The starting design is a 119-residue nanobody modelled against a carrier domain-containing protein from Streptomyces, whose sequence here may be a single domain of the whole.

Target: MYETIKVFFAGQLAIPEEELTPDAHLTDIGIDSLALVELALVLEADYGIPVDDDGLKAARTLSELAAVAQKLTARQPVEAATAGINAG

Starting nanobody: QVQLVESGGGLVQAGGTLKLSCAASGSDSPFLFMAWYRQAPGKQRELVASITSRGGTYYADSVKGRFTISKDNAENTLYLRMNSLKPEDTAVYYCKAFQRVDGRYISYWGQGTQVTVSS

This is the structural model for those sequences.
């Protein structure tokens, strides 16, 4: 999840990857509410995560943003292997 | 070569209705989402509405209940139906499409269509 978010912001906002550190504050590196809404849309389209820009807007750092996104992915276990039929 | 062509803008009185269209062509890959943005003179561009490949929609608070986004997948065309238009909706409206190609995110913009709402 963290790497997906880095790739998105590096490509869409032209932020150098060396500035996209886990402890970087989002406002300091130019990530605003519009960028967060677009991230939410990409995550919904790519991973099936429900759009929840309010949760994403609460994050202050890149690592917190990734944690929020990862938690949303964990709420959607439909992409897991067919549970209960894994004979191994 | 992806191309986005907006149409349907114009002059309308307050309270009126317009329907914007954005025809997409030239893509070998499906779009992750398509969206309408707008930019009024002297203001920053803002997201108005979006629709994802999975059918999820988003609306800015300023347009909820008045605007409806939809997409015709057979025609690869994005629509924005704008009801109860207000003078503050006056802006150039832009279509944007996103896709993921080879692990990179690529976006495309249309040329824009002017919407003017008179009081």
């Amino acid at each position: 999840m963290y790497e997906t978010i880095k790739v998105f912001f590096a490509g869409q906002l032209a932020i150098p990857e060396e500035e996209l550190t886990p402890d970087a504050h989002l406002t300091d590196i130019g990530i605003d509410s519009l960028a967060l809404v677009e991230l939410a849309l990409v995550l919904e389209a790519d991973y099936g995560i429900p759009v929840d820009d309010d949760g994403l807007k609460a994050a202050r750092t890149l690592s917190e943003l990734a944690a929020v996104a990862q938690k949303l992915t964990a709420r959607q276990p439909v992409e897991a292997a067919t549970a209960g039929i894994n004979a191994g | 070569q992806v191309q986005l062509v907006e149409s349907g803008g114009g002059l309308v009185q307050a309270g009126g209705t317009l329907k914007l269209s954005c025809a997409a062509s030239g893509s070998d890959s499906p779009f992750l989402f398509m969206a309408w943005y707008r930019q009024a003179p002297g203001k920053q561009r803002e997201l108005v509405a979006s629709i994802t490949s999975r059918g999820g929609t988003y609306y800015a608070d300023s347009v909820k209940g008045r605007f409806t986004i939809s997409k015709d997948n057979a025609e690869n065309t994005l629509y924005l139906r704008m009801n109860s238009l207000k003078p503050e909706d006056t802006a150039v409206y832009y279509c944007k499409a996103f896709q993921r190609v080879d692990g990179r995110y690529i976006s495309y913009w249309g040329q824009g269509t002017q919407v003017t709402v008179s009081s």

Residues are numbered sequentially along each chain, without an antibody numbering scheme. Every structure and binding outcome here is a computer prediction, and none has been measured.

The nanobody sits against a mostly helical face. In CDR1, L32 touches target V42 and A45, and F33 touches target L41 and V42. In CDR2, S50 rests on target L41, T52 rests on target E44 and A45, and R54 hydrogen-bonds to the backbone of that pair. Framework Y37 and L47 meet target L34 and V37, respectively, and Y37 also hydrogen-bonds to target E38.

In CDR3, K96 and R100 form salt bridges with target E38 and D46. F98 lies against target F8, Q12 and E38, and Y105 against target V7, F8 and V42. Both S107 and the backbone of Y105 hydrogen-bond to target Q12.

Each mutant is made from the baseline, the best design so far, and compared with it. All replacements are in the nanobody.

## Position 56

What does G56E do in CDR2? It is predicted to be harmless, with no real gain, and the baseline stays.

Glycine only grazes target E44. Glutamate packs against it but brings negative charges close together, so added contact and repulsion may cancel. Elsewhere, Y105 trades target V7 for T4, and R100 packs against target D46.

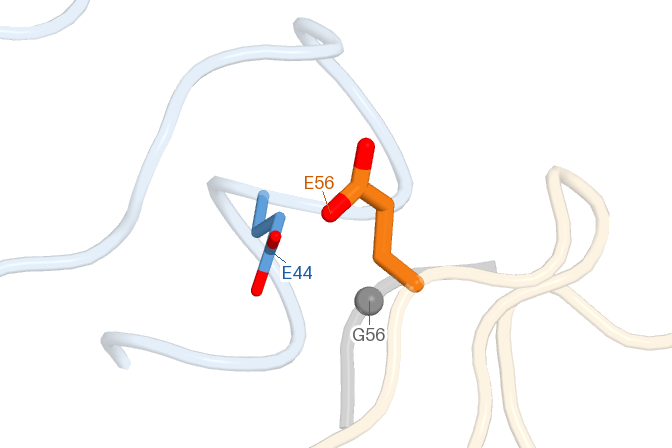
G56E beside target E44, with the old side chain gray, the new one orange and target residues blue. Dashes in these pictures mark polar contacts in a single prediction; the discussion ignores those that don't recur across predictions.

## Position 98

How does F98L fare in CDR3? This replacement is predicted to be helpful, and the mutant becomes the baseline.

Phenylalanine touches target F8, Q12 and E38, while leucine keeps only Q12. In CDR2, however, T52 gains contact with target L41 and a hydrogen bond to target E44, and R54 now packs against E44. A somewhat smaller hydrophobic side chain may let the nanobody settle more closely on that side.

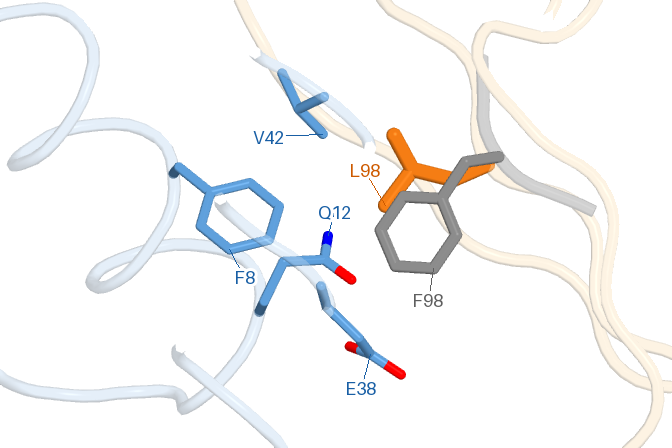
F98L with target F8, Q12, E38 and V42.

## Position 52

Does T52S matter in CDR2? The prediction is that it is harmless, leaving the baseline unchanged.

Serine keeps threonine's hydrogen bond to target E44 and its contact with A45, but no longer packs against L41 or E44. Nanobody Y58 picks up target L41. L32 and F33 lose target V42, while L32 and Y105 gain contacts with target D46. Threonine's methyl group seems dispensable, perhaps because other residues compensate.

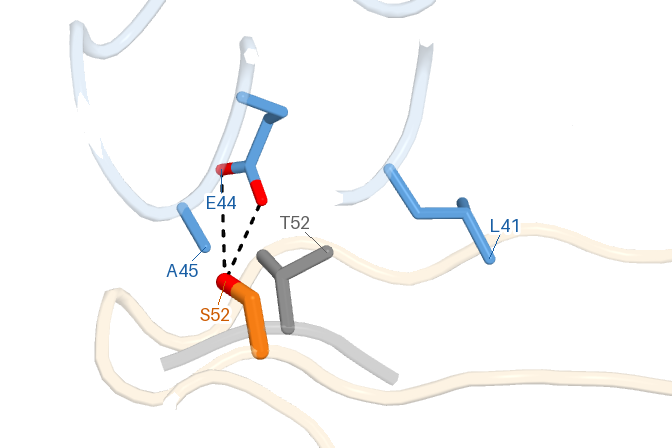
T52S with target L41, E44 and A45.

## Positions 32 and 107

What follows from L32V+S107Y? The pair is predicted to be harmful and is not kept.

In CDR1, the shorter valine holds target V42 but loses leucine's contact with A45. In CDR3, tyrosine leans on target Q12 in place of serine's hydrogen bond. L98 and Y105 also lose Q12, including the bond from the Y105 backbone. Disruption around this glutamine is a plausible cause, although this mutant cannot separate the replacements.

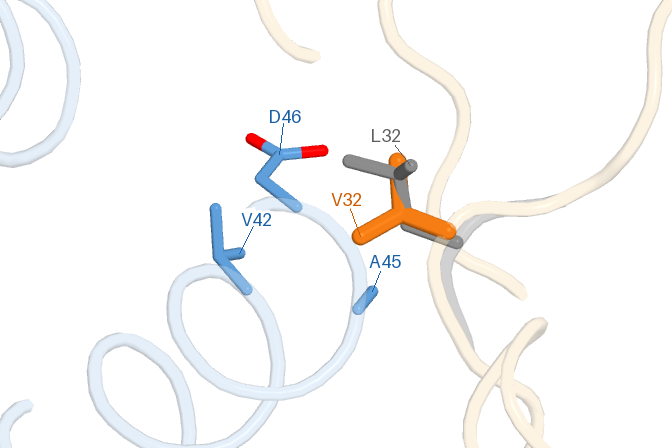
L32V with target V42, A45 and D46.

## Position 105

Can CDR3 take Y105N? It is predicted to be very harmful, so the baseline stands.

Tyrosine spans target V7, F8, Q12 and V42, and its backbone hydrogen-bonds to Q12. With asparagine, the model finds no reliable placement for the nanobody, so new contacts cannot be read. A small polar side chain probably cannot cover this largely hydrophobic patch.

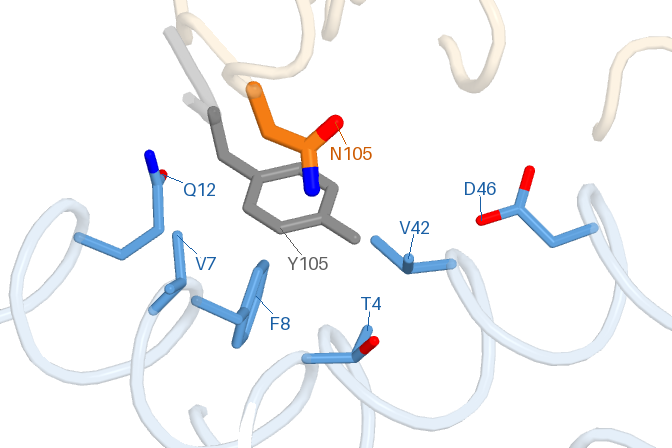
Y105N laid onto the earlier design's pose, with target T4, V7, F8, Q12, V42 and D46.

## Position 107

What about S107Y alone? This mutant is also set aside, as the replacement is predicted to be harmful.

Again, a hydrogen bond to target Q12 gives way to packing. Farther off, L32 loses target V42, F33 loses target E38 and T52 loses target A45, suggesting that the bulky ring shifts the fit. S107Y could account for the earlier pair's decline, which leaves the effect of L32V unknown.

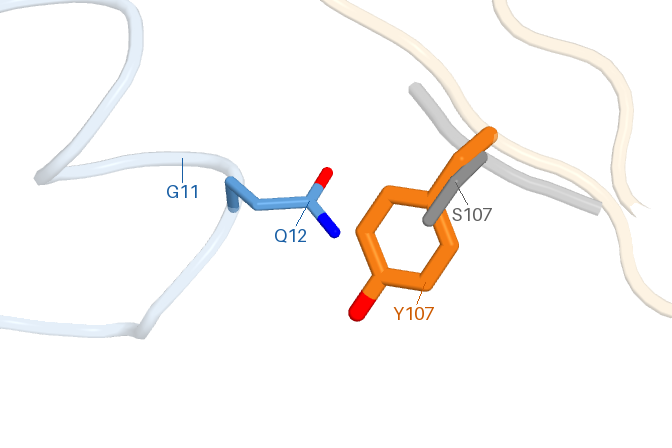
S107Y with target G11 and Q12.

## Position 105 again

How does Y105W compare? Tryptophan is predicted to be harmful, though less so than asparagine, and tyrosine stays.

The larger ring keeps target V7, F8 and V42 and adds T4, and the backbone bond to target Q12 survives. Yet neither this residue nor L98 now packs against Q12. The patch appears to suit an aromatic ring, with tyrosine's size and shape fitting better.

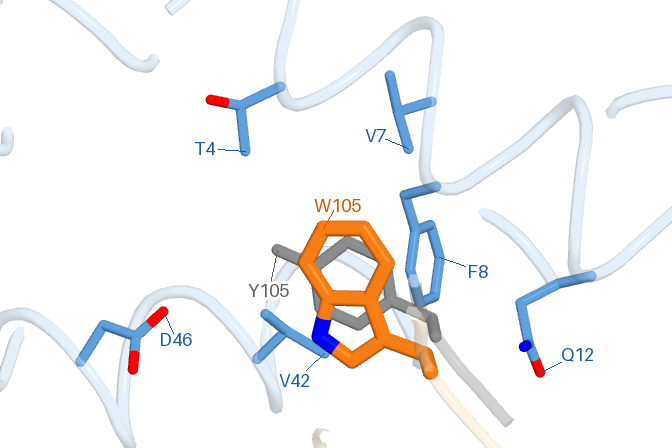
Y105W with target T4, V7, F8, Q12, V42 and D46.

## Position 33

What is the effect of F33Y in CDR1? It is predicted to be helpful and joins F98L in the baseline.

Tyrosine keeps phenylalanine's contacts with target L41 and V42 but drops E38. Nanobody Y37 loses target L34, and the T52 hydrogen bond and R54 packing with target E44 disappear. No hydrogen bond from the new hydroxyl is seen, and the contacts do not explain the gain.

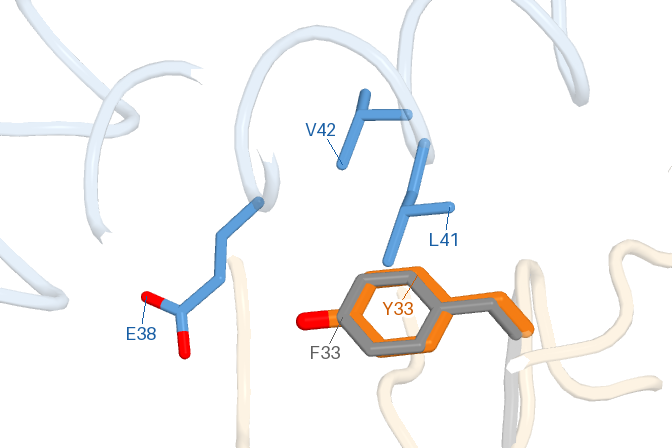
F33Y with target E38, L41 and V42.

## Position 33 again

What happens with Y33N? The baseline keeps its tyrosine, because this replacement is predicted to be severely harmful.

Asparagine hardly reaches target L41 and V42, where the ring packed. L32 also loses target V42, R54 loses target Y47 and Y58 loses target V51, while Y105 gains a hydrogen bond to target D46. Since phenylalanine and tyrosine both fare much better, covering these hydrophobic side chains seems to be the position's main job.

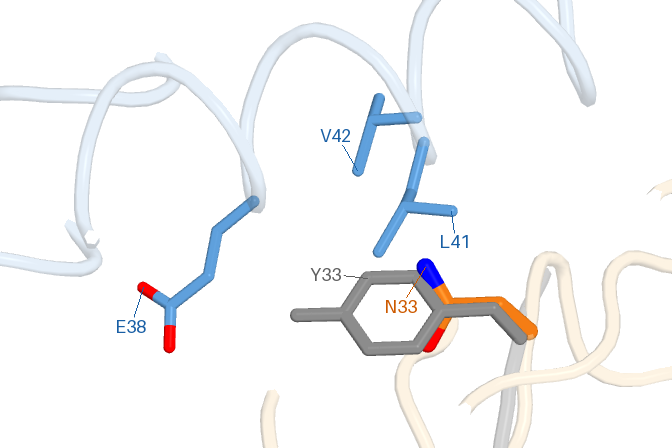
Y33N with target E38, L41 and V42.

## Positions 28 and 32

How does CDR1 respond to D28T+L32N? Together they are predicted to be harmful, and neither is carried forward.

Position 28 has no lasting target contact before or after. At 32, leucine's packing on target V42 and A45 gives way to a hydrogen bond with target D46. Y105 also bonds to D46, and R54 loses target Y47. The polar contacts may not repay the lost hydrophobic cover, though D28T could also affect the loop.

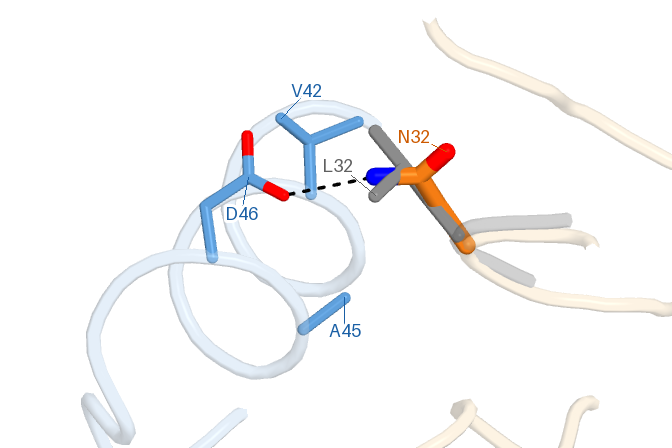
L32N with target V42, A45 and D46.

## Positions 52 and 103

What does T52M+G103Y bring? The combination is predicted to be highly harmful and is dropped.

In the baseline, T52 fits against target L41, E44 and A45, and G103 in CDR3 just brushes target V7. The mutant has no dependable modelled pose. Methionine might crowd the helix, or replacing the flexible glycine might distort CDR3. Either or both could be responsible.

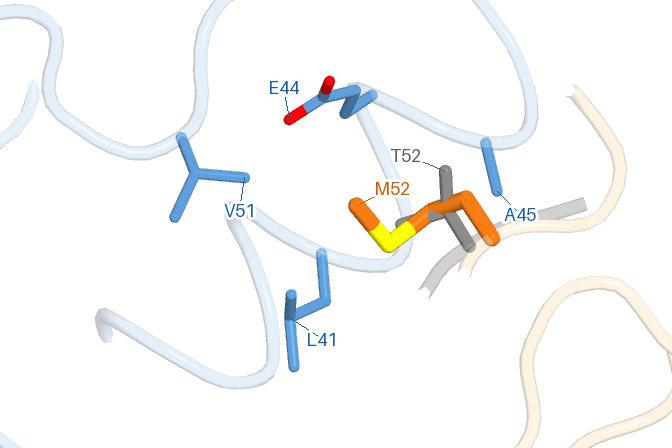
T52M with target L41, E44, A45 and V51.

## Positions 98 and 100

How does L98E+R100F turn out? These CDR3 replacements are jointly predicted to be very harmful, so the baseline holds.

L98 now lies only loosely against target F8, Q12 and V42, while R100 makes a salt bridge with target D46. The mutant cannot be placed with confidence. Glutamate would put a charge near hydrophobic residues, and phenylalanine cannot make the salt bridge, but their shares of the loss are unknown.

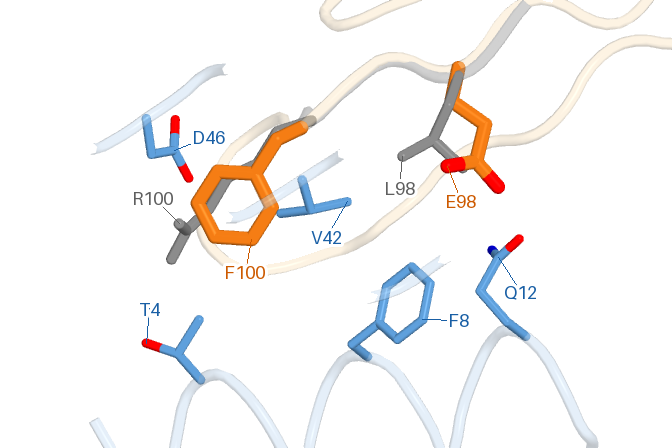
L98E+R100F laid onto the earlier design's pose, with target T4, F8, Q12, V42 and D46.

## Positions 30 and 54

What comes of P30R+R54D? The pair is predicted to be harmful, and the baseline is retained.

Neither proline nor arginine at 30 touches the target consistently. R54 hydrogen-bonds to the backbone of target E44, A45 and D46 and packs against A45, Y47 and G48. Aspartate loses these contacts and puts a negative charge near target E44. Arginine probably suits the exposed carbonyls at this helix end, though losing proline may also alter CDR1.

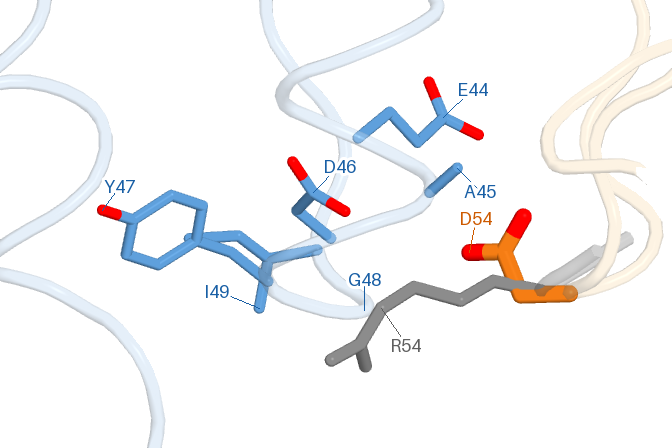
R54D with target E44, A45, D46, Y47, G48 and I49.

## Positions 52 and 106

Where does T52H+I106Y lead? It is predicted to be strongly harmful and is not adopted.

Histidine keeps threonine's packing on target E44 and A45 and adds a hydrogen bond to E44, but loses L41. Nearby, R54 loses target Y47 and its bond to the E44 backbone, and Y58 loses target V51. In CDR3, I106 skims target Q12, whereas tyrosine makes no stable contact. Histidine's bulk may displace its neighbors, but I106Y cannot be ruled out.

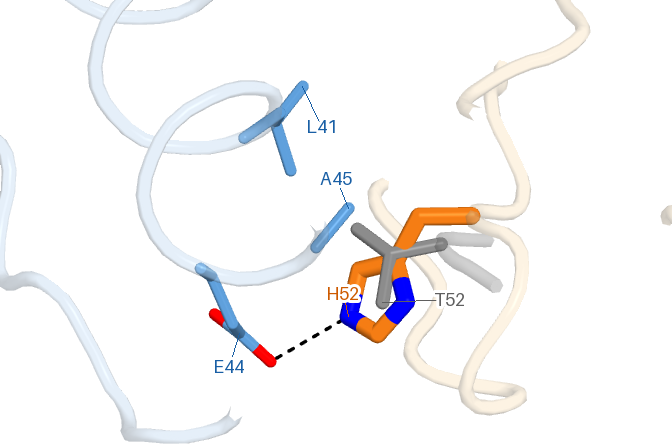
T52H with target L41, E44 and A45.

## Positions 32 and 52

What results from L32I+T52S? The combination is predicted to be helpful, and both replacements enter the baseline.

Isoleucine keeps target V42 and gives up A45. Serine keeps target A45 and exchanges threonine's packing on L41 and E44 for a hydrogen bond to E44, while Y58 again picks up target L41. T52S alone made little difference, which hints at a role for isoleucine. That comparison preceded F33Y, however, so the gain belongs to the pair.

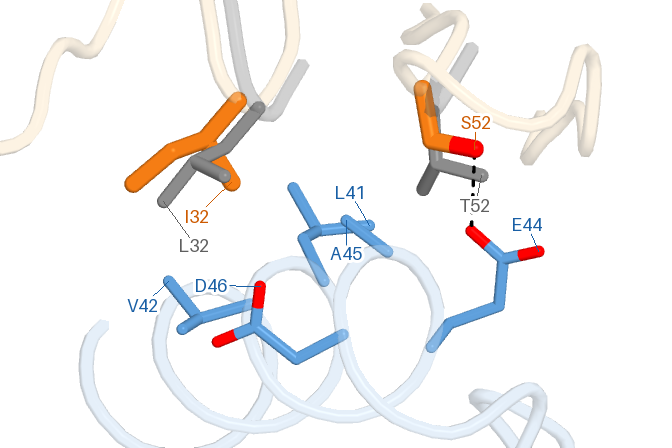
L32I+T52S with target L41, V42, E44, A45 and D46.

## Positions 50 and 98

How does S50F+L98V perform? It is predicted to be very harmful, and the baseline remains.

S50 touches target L41, and phenylalanine extends to E44 and V51 as well. Valine loses even leucine's light contact with target F8, Q12 and V42. S52 loses its bond to target E44, R54 loses target G48, and I32 shifts from target V42 to A45, while Y33 gains both. The ring may wedge CDR2 out of place, or valine may be too short.

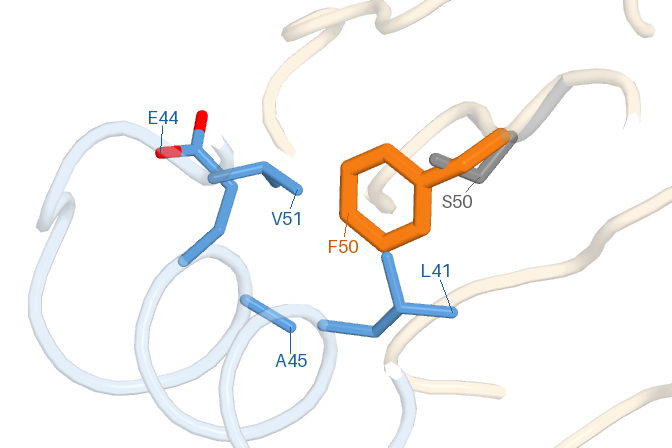
S50F with the old binder laid onto the new pose, showing target L41, E44, A45 and V51.

## What the predictions favor

The best design carries L32I+F33Y+T52S+F98L. It is predicted to bind far better than the start, with moderate confidence in the modelled interface.

Final nanobody: QVQLVESGGGLVQAGGTLKLSCAASGSDSPFIYMAWYRQAPGKQRELVASISSRGGTYYADSVKGRFTISKDNAENTLYLRMNSLKPEDTAVYYCKALQRVDGRYISYWGQGTQVTVSS

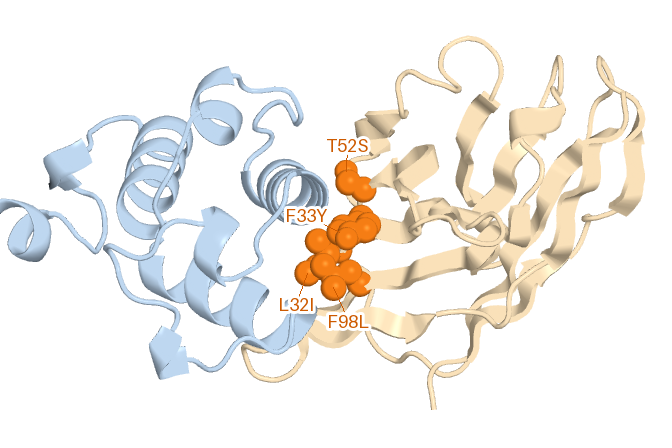
The whole final complex, with the target pale blue, the binder pale orange and side chains that differ from the start as orange spheres.

The predictions favor covering the target's hydrophobic patches with tyrosine: Y33 over target L41, and Y105 over target V7, F8 and V42. Beside them, they favor a hydrophobic residue at 32, with isoleucine on target V42 in the best design, and leucine over phenylalanine at 98. Small hydroxyl-bearing residues suit 52 and 107, where serines hydrogen-bond to target E44 and Q12.

Positive side chains complement the target's acidic residues and helix end, with K96 at target E38, R100 at target D46 and R54 along the backbone of target E44 to D46. Nanobody Y37 bonds to target E38, and Y58 covers target V37, L41 and V51. The value of these residues is inferred mainly from their contacts, since none was replaced alone.

The clearest things to avoid are asparagine at 33 or 105, tryptophan at 105 and tyrosine at 107. On the weaker evidence of paired replacements, the predictions also disfavor bulk at 50 or 52, a polar residue at 32, an acid at 54 or 98, and loss of the arginine at 100.